# Minibinder design against a 7-methyl-GTP pyrophosphatase

The surface covered by this 64-residue minibinder lies near the N-terminus of a 7-methyl-GTP pyrophosphatase from Planctomycetia. It consists of a helix bearing charged side chains, a short loop and an exposed β-strand. All structures and outcomes described here come from computational prediction of the complex and its interface, with nothing measured.

Target sequence: MDLILASTSPYRRELLSRLRLPFHCLPPGVDEDAMHRLGLPPAELAGRLAEAKADAIARHHPGAVVIGSDQLVAFDGRVLGKPGSPDRAVEQLLTLSGREHELITALAVRLGDRLIRHTEVARLRFRPLSRPELERYVAADLPIDCAGSYKLESLGIALFDRIDCPDHTAIVGLPLIALTTILRDLGVSVP

Starting binder: GLYVKGIEIIYPSDLSKEQVKEAIEVFKEYLDIDGLTYINFKYEGEWFAIDYDAKNKIAYLRKR

A model of the two together, with the target as the first chain:
């Protein structure tokens, strides 16, 4: 049984490799911008994006178990985008400073006609941080391609005074606890 | 250098001759899949990865 990760994320492939299963990665090719324009609630959008990624690969790989995932930063009921520049990253972090936001990680696993979904919600609270502190962080970590403008697996952990999530791997990009449960239900031996 | 179908194979010195040969056979099995970027596989109790940079035609082998 082939296992395919429908993702270009180096974080997700490193996470999946922890389960000690053979797999390979294919880029899903989903038009994410078009889906963002639908105006869906953040958790629903993340779920649909994860499913779309899994479906895009599964339709060309019958009999494979295909994993799709997506992660969104939600603040005040809205999805935050990638900052794209250091200055915009600082501004996004200033908006989040001293406040709580959600990191929503959706998982979709497809095998033939079977589709199993899971959504993990982490609640993260930023320290009250000054502009100079955030400028130093952005210069050090350069999180310009990360929604929310932080990398938790790197220096970004220092920005928070609380993280509430039952599965820390979801925060990195792939909820391994839920994924393991799903894979076992599909008959994959893990461990 | 070592090449497979015009793709340069780069590997660290801690891989044995047999481990490199196995990684190449695994890579060949998946190479025809359009869009391939990464393979994770097991050989003789150890785990390996192949990071494939199709644009530059380089594959990086490593232990996991």
């Amino acid at each position: 049984m082939d296992l395919i990760l429908a993702s270009t994320s180096p974080y997700r492939r490193e996470l999946l490799s922890r389960l000690r299963l053979p797999f390979h990665c294919l880029p899903p090719g989903v038009d994410e911008d078009a889906m963002h324009r639908l105006g869906l609630p953040p958790a629903e959008l993340a779920g649909r994006l994860a499913e779309a990624k899994a479906d895009a690969i599964a339709r060309h790989h019958p009999g494979a178990v295909v994993i799709g995932s997506d992660q969104l930063v939600a603040f005040d009921g809205r999805v935050l985008g990638k900052p794209g520049s250091p200055d915009r990253a600082v501004e996004q972090l200033l908006t989040l400073s001293g406040r709580e936001h959600e990191l929503i990680t959706a998982l979709a696993v497809r095998l033939g006609d079977r589709l199993i979904r899971h959504t993990e919600v982490a609640r993260l609270r930023f320290r009250p941080l000054s502009r100079p502190e955030l400028e130093r962080y952005v210069a050090a970590d350069l999180p310009i391609d990360c929604a929310g403008s932080y990398k938790l697996e790197s220096l970004g952990i220092a920005l928070f005074d609380r993280i509430d999530c039952p599965d820390h791997t979801a925060i990195v990009g792939l909820p391994l606890i839920a994924l393991t449960t799903i894979l076992r239900d599909l008959g994959v031996s893990v461990p | 250098g070592l090449y497979v179908k015009g793709i340069e194979i780069i590997y660290p010195s801690d891989l044995s001759k047999e481990q490199v040969k196995e990684a190449i056979e695994v890579f060949k099995e998946y190479l025809d899949i359009d869009g391939l970027t990464y393979i994770n596989f097991k050989y003789e109790g150890e785990w390996f990865a192949i990071d494939y940079d199709a644009k530059n035609k380089i594959a990086y082998l490593r232990k996991r």

In the starting model, the binder's third strand pairs with the target's strand: binder T37 and Y38 hydrogen-bond to the backbone of target C25, and binder N40 to that of target L21 and F23. Binder Y30, I33 and L36 gather around target H24, while binder W47 covers target R20, L21 and P22. Salt bridges join binder D51 to target R13, and binder R62 and R64 to target E14.

All replacements are in the binder. Each variant is built on, and compared with, the parent sequence, meaning the best design up to that point.

1. After L36→W and N40→S, the binder is predicted to hold the target more loosely than the parent sequence does. The model no longer places it with confidence. In the parent, loop residue L36 rests on target H24, and N40 bonds to the target backbone and lies against target F23. Tryptophan may be too bulky or serine too short, but the effects cannot be separated.

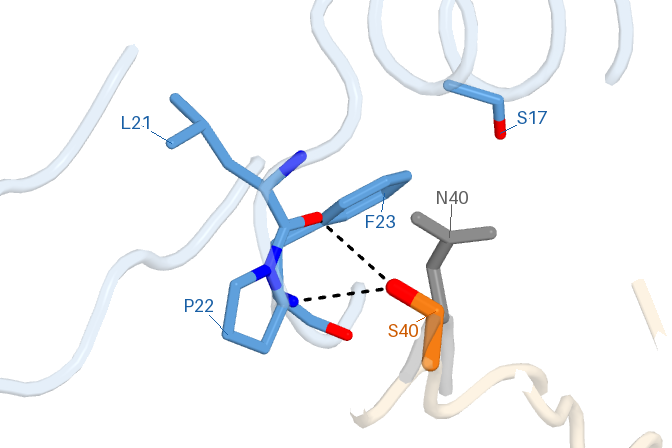
N40→S near target S17, L21, P22 and F23, with the old side chain in gray, the new one in orange and target residues in blue. These views use one predicted model apiece and draw its polar contacts as dashes; the description keeps to bonds found in a majority of the models.

2. With Y38→M, the binder likely ranks below the parent sequence, and its position on the target becomes uncertain. The tyrosine, in the middle of the pairing strand, packs against target R13, F23 and C25. A flexible methionine probably cannot stand in for a flat ring there.

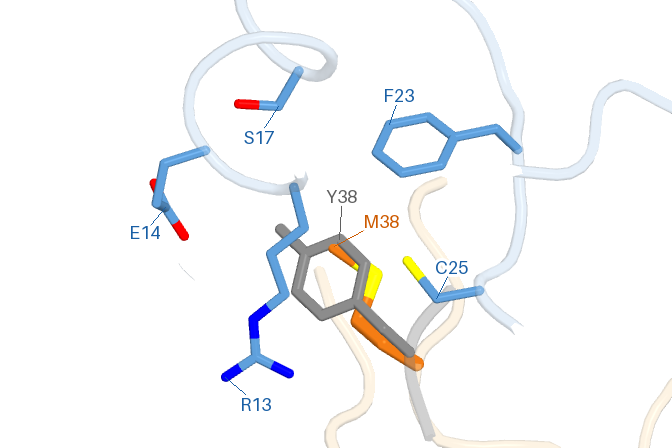
Y38→M beside target R13, E14, S17, F23 and C25.

3. W47→L and R64→L leave a binder that is predicted to be weaker, with no reliable docked structure. The pair removes the fourth strand's large ring from target R20, L21 and P22, along with the C-terminal arginine's salt bridge to target E14 and hydrogen bond to target S17. Either loss could be responsible.

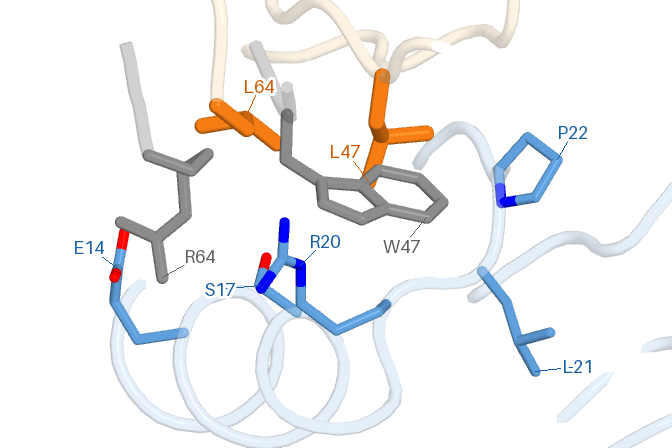
W47→L and R64→L with target E14, S17, R20, L21 and P22.

4. Should the binder carry W47→I and R64→E, its affinity is expected to fall. Again no clear binding arrangement emerges. Isoleucine offers the target loop less surface than tryptophan, and glutamate puts a negative charge where arginine paired with target E14, so repulsion may add to the cost.

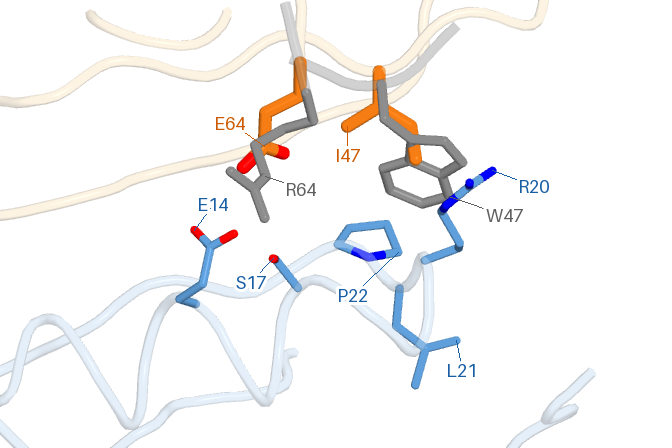
W47→I and R64→E with target E14, S17, R20, L21 and P22.

5. If Y30→W, L36→F and W47→F are tested together, the variant should come out behind the parent sequence. Its placement is unresolved. Two side chains touching target H24, one from the binder's first helix and one from a loop, grow while the ring over the target loop shrinks. Crowding and lost coverage are both plausible.

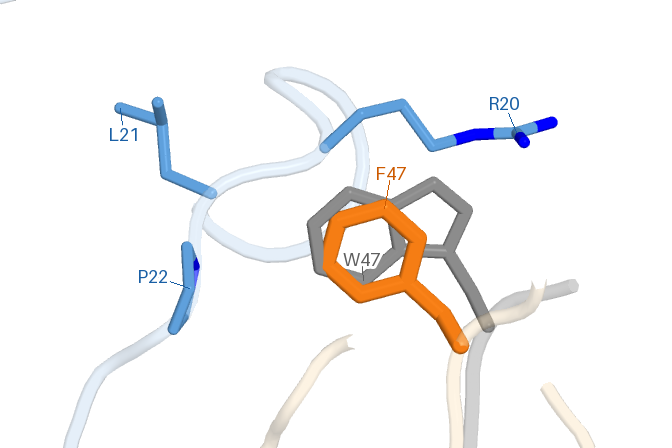
W47→F next to target R20, L21 and P22.

6. Due to W47→L and R64→Q, the modelled interaction is undermined, and the binder finds no dependable position. Glutamine can hydrogen-bond but cannot form arginine's salt bridge with target E14. As in variants 3 and 4, the tryptophan on the target loop goes too, so the contribution of R64 remains unknown.

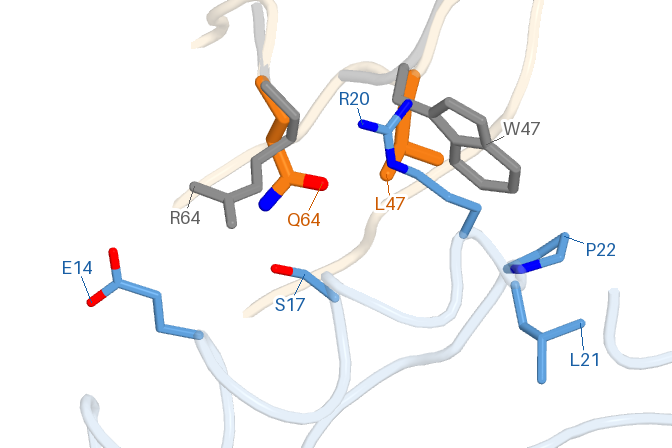
W47→L and R64→Q with target E14, S17, R20, L21 and P22.

7. After K42→F, the binder is predicted to grip the target far more tightly than the parent sequence does. Neither side chain at this third-strand position touches the target consistently, so direct contacts do not explain the gain. Phenylalanine suits β-strands and may steady this one. The variant becomes the parent sequence.

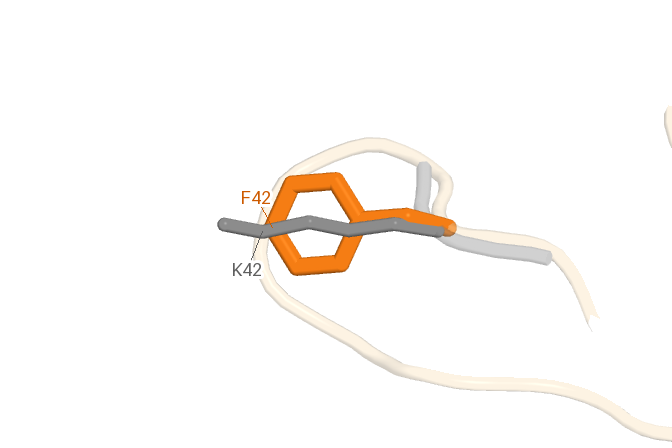
K42→F, with no target residue close enough to be drawn.

8. With G35→R, the binder likely places below the parent sequence. The loop glycine only grazes target C25, L26 and P27, whereas arginine lies against P27 and hydrogen-bonds to its backbone. The added contact does not pay off, perhaps because the loop needs a backbone shape that glycine adopts more easily. G35 stays.

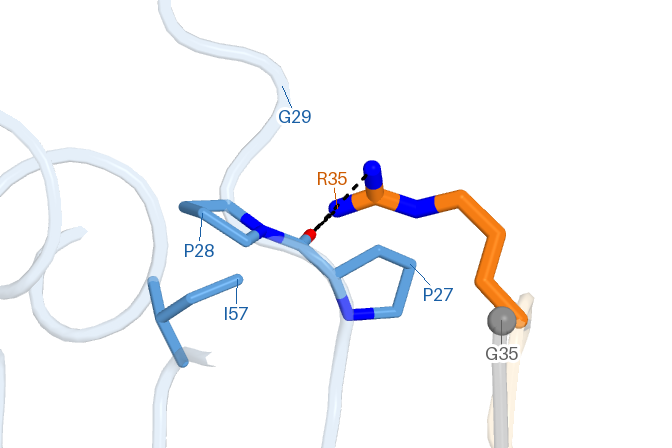
G35→R near target P27, P28, G29 and I57.

9. K17→E, Y38→F and W47→Q give a binder that is predicted to be stronger. Position 17, in the binder's helix, has no lasting target contact before or after. F38 keeps tyrosine's contacts with target R13, F23 and C25, suggesting that the hydroxyl is dispensable. Q47 hydrogen-bonds to target R20 and the backbone of target S17, and binder F42 now packs on R20, L21 and P22, the patch that W47 covered. This handover may explain why losing tryptophan is tolerated here, although no single replacement can be credited. All three are carried forward.

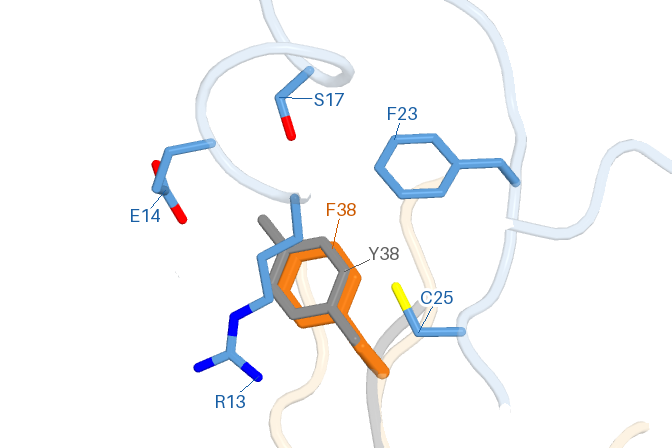
Y38→F beside target R13, E14, S17, F23 and C25.

10. Should the binder carry I39→L, its affinity is expected to rise. Both side chains, in the pairing strand, merely brush target F23 and H24, so the contacts offer no explanation. Leucine's different branching may fit the surrounding residues better. L39 enters the parent sequence.

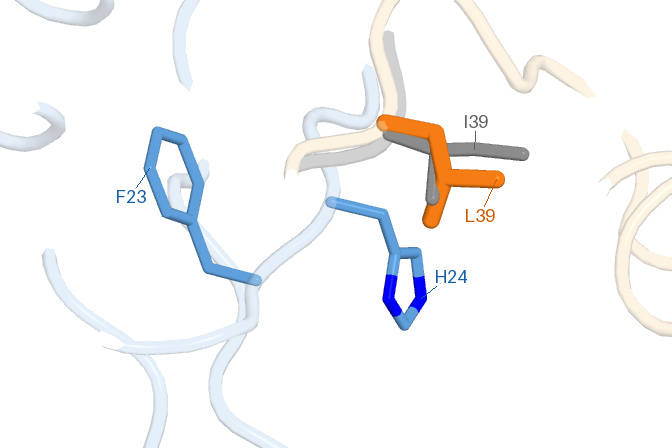
I39→L next to target F23 and H24.

11. If Y30→R, L36→Y and L39→M are tested together, the variant should finish far behind the parent sequence. The prediction fails to settle on a complex. All three positions border target H24, so introducing a charge, a larger ring and a more flexible chain at once may disrupt the packing around it.

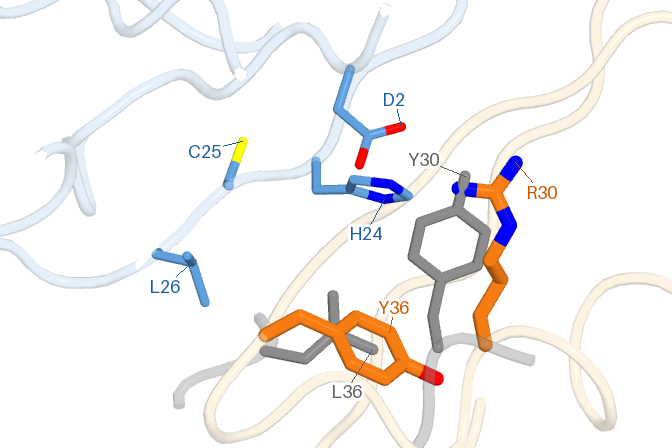
L36→Y and Y30→R with target D2, H24, C25 and L26.

12. Due to F38→Y, L39→Y and R62→F, the predicted interaction is severely weakened. Y38 keeps the contacts of F38, and Y39 packs more fully on target F23 and H24 than leucine does. On the fifth strand, however, F62 gives up the salt bridge to target E14 and gains nothing in return. That loss is a plausible cause, though strain from the tyrosines cannot be excluded.

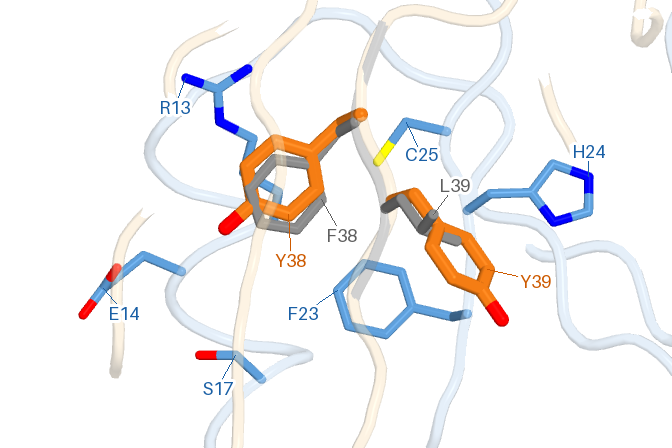
F38→Y and L39→Y with target R13, E14, S17, F23, H24 and C25.

13. After F38→L, the binder is predicted to hold the target much more loosely than the parent sequence does. Leucine still reaches target R13, F23 and C25 and keeps the backbone pairing, but binder Q47 loses its hydrogen bond to target R20. Together with variant 2, this suggests that the site needs an aromatic ring and that hydrophobicity alone is insufficient.

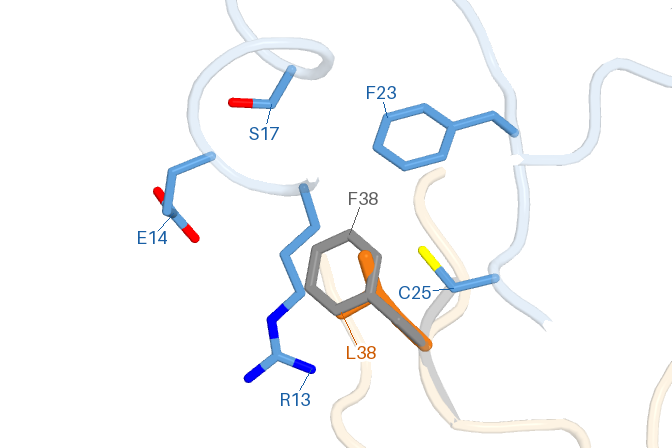
F38→L beside target R13, E14, S17, F23 and C25.

14. With D34→F and F38→Q, the binder likely ranks far below the parent sequence, and its docking is uncertain. Loop residue D34 has only a glancing contact with target L26, while F38 is central to the interface. Trading that ring for a polar amide is the likelier cause, given variants 2 and 13, but F34 may contribute.

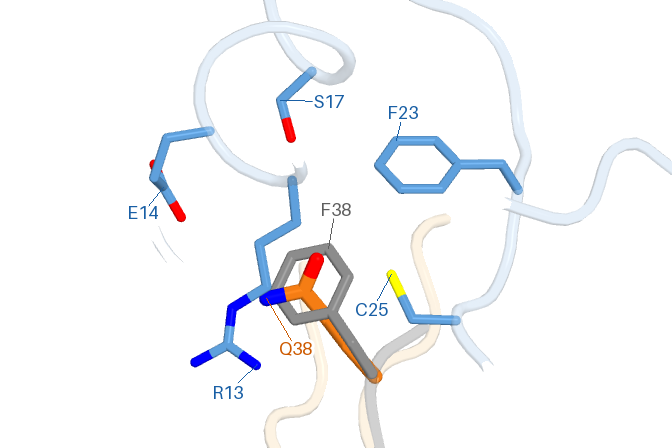
F38→Q, laid onto the earlier design's pose, with target R13, E14, S17, F23 and C25.

15. L15→I leaves the binder about equally good in the prediction. This loop position makes no steady contact with the target in either form, and the two side chains are chemically similar. The parent sequence keeps L15.

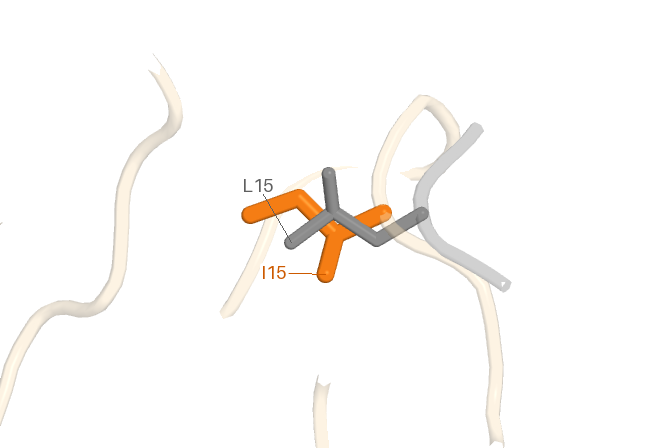
L15→I, with no target residue near enough to be shown.

16. Should the binder carry D51→S, its affinity is expected to hold roughly steady. The fourth-strand aspartate forms a salt bridge with target R13, which serine scarcely reaches. That bridge appears to add little, perhaps because water competes for both charges. D51 is retained.

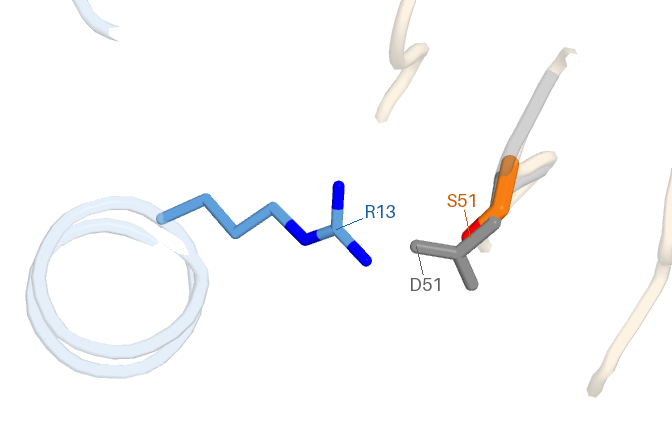
D51→S near target R13.

17. If T37→W and D51→E are tested together, the variant should come out ahead of the parent sequence. W37 keeps the backbone pairing with target C25 but gives up threonine's additional hydrogen bond to it. In exchange, it spreads over target S7, T8, R13, C25 and L26 and hydrogen-bonds to the S7 backbone. E51 preserves the salt bridge to target R13. The broader packing is the likelier source of the gain, though it is not tested alone. Both replacements are kept.

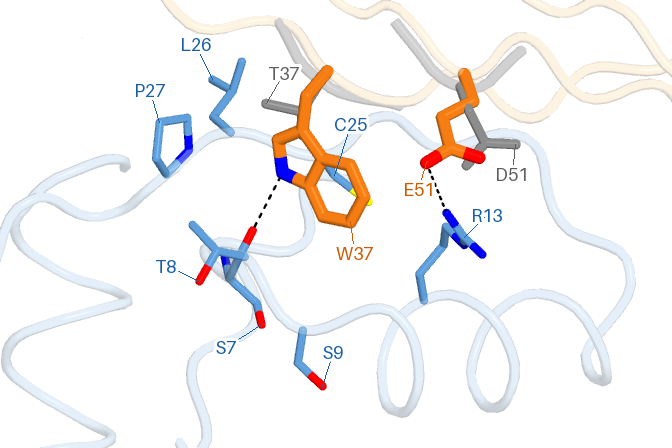
T37→W and D51→E with target S7, T8, S9, R13, C25, L26 and P27.

18. Due to Y30→T, the modelled interaction is weakened. Tyrosine reaches from the binder's helix to lie against target H24, whereas threonine makes no lasting contact and is probably too short. Y30 stays.

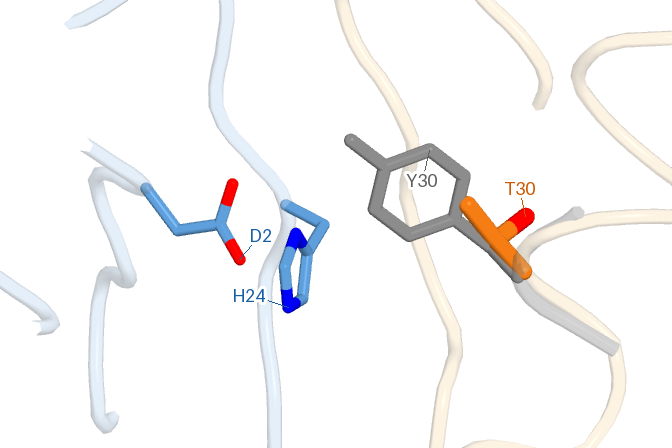
Y30→T near target D2 and H24.

The best design overall is variant 17, which carries K17→E, T37→W, Y38→F, I39→L, K42→F, W47→Q and D51→E. It is predicted to bind far better than the starting binder, and its interface is modelled with confidence.

Final binder: GLYVKGIEIIYPSDLSEEQVKEAIEVFKEYLDIDGLWFLNFFYEGEQFAIEYDAKNKIAYLRKR

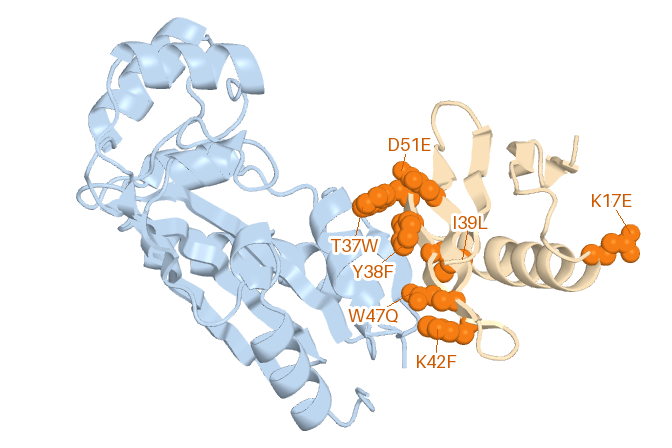
The whole final complex, with the target in pale blue, the binder in pale orange and side chains that differ from the start as orange spheres.

For this target, the predictions favor a binder strand that pairs with the backbone of target F23 and C25 through binder positions 37, 38 and 40. Position 38 needs an aromatic ring against target R13, F23 and C25. The best design flanks it with tryptophan at 37, reaching target S7 and T8, and with leucine at 39 and asparagine at 40. Phenylalanine at 42 covers the target's R20–P22 loop, supported by hydrogen bonds from binder Q47 and the backbone of binder G45. Target H24 is well served by binder Y30, I33 and L36. Arginines at 62 and 64 complement target E14, although neither is tested alone, while the acid at 51 appears optional.

The predictions argue against non-aromatic residues at binder position 38, a short side chain at 30 and arginine in place of G35. Combinations that rework the packing around target H24 or remove a positive charge facing target E14 also fare poorly.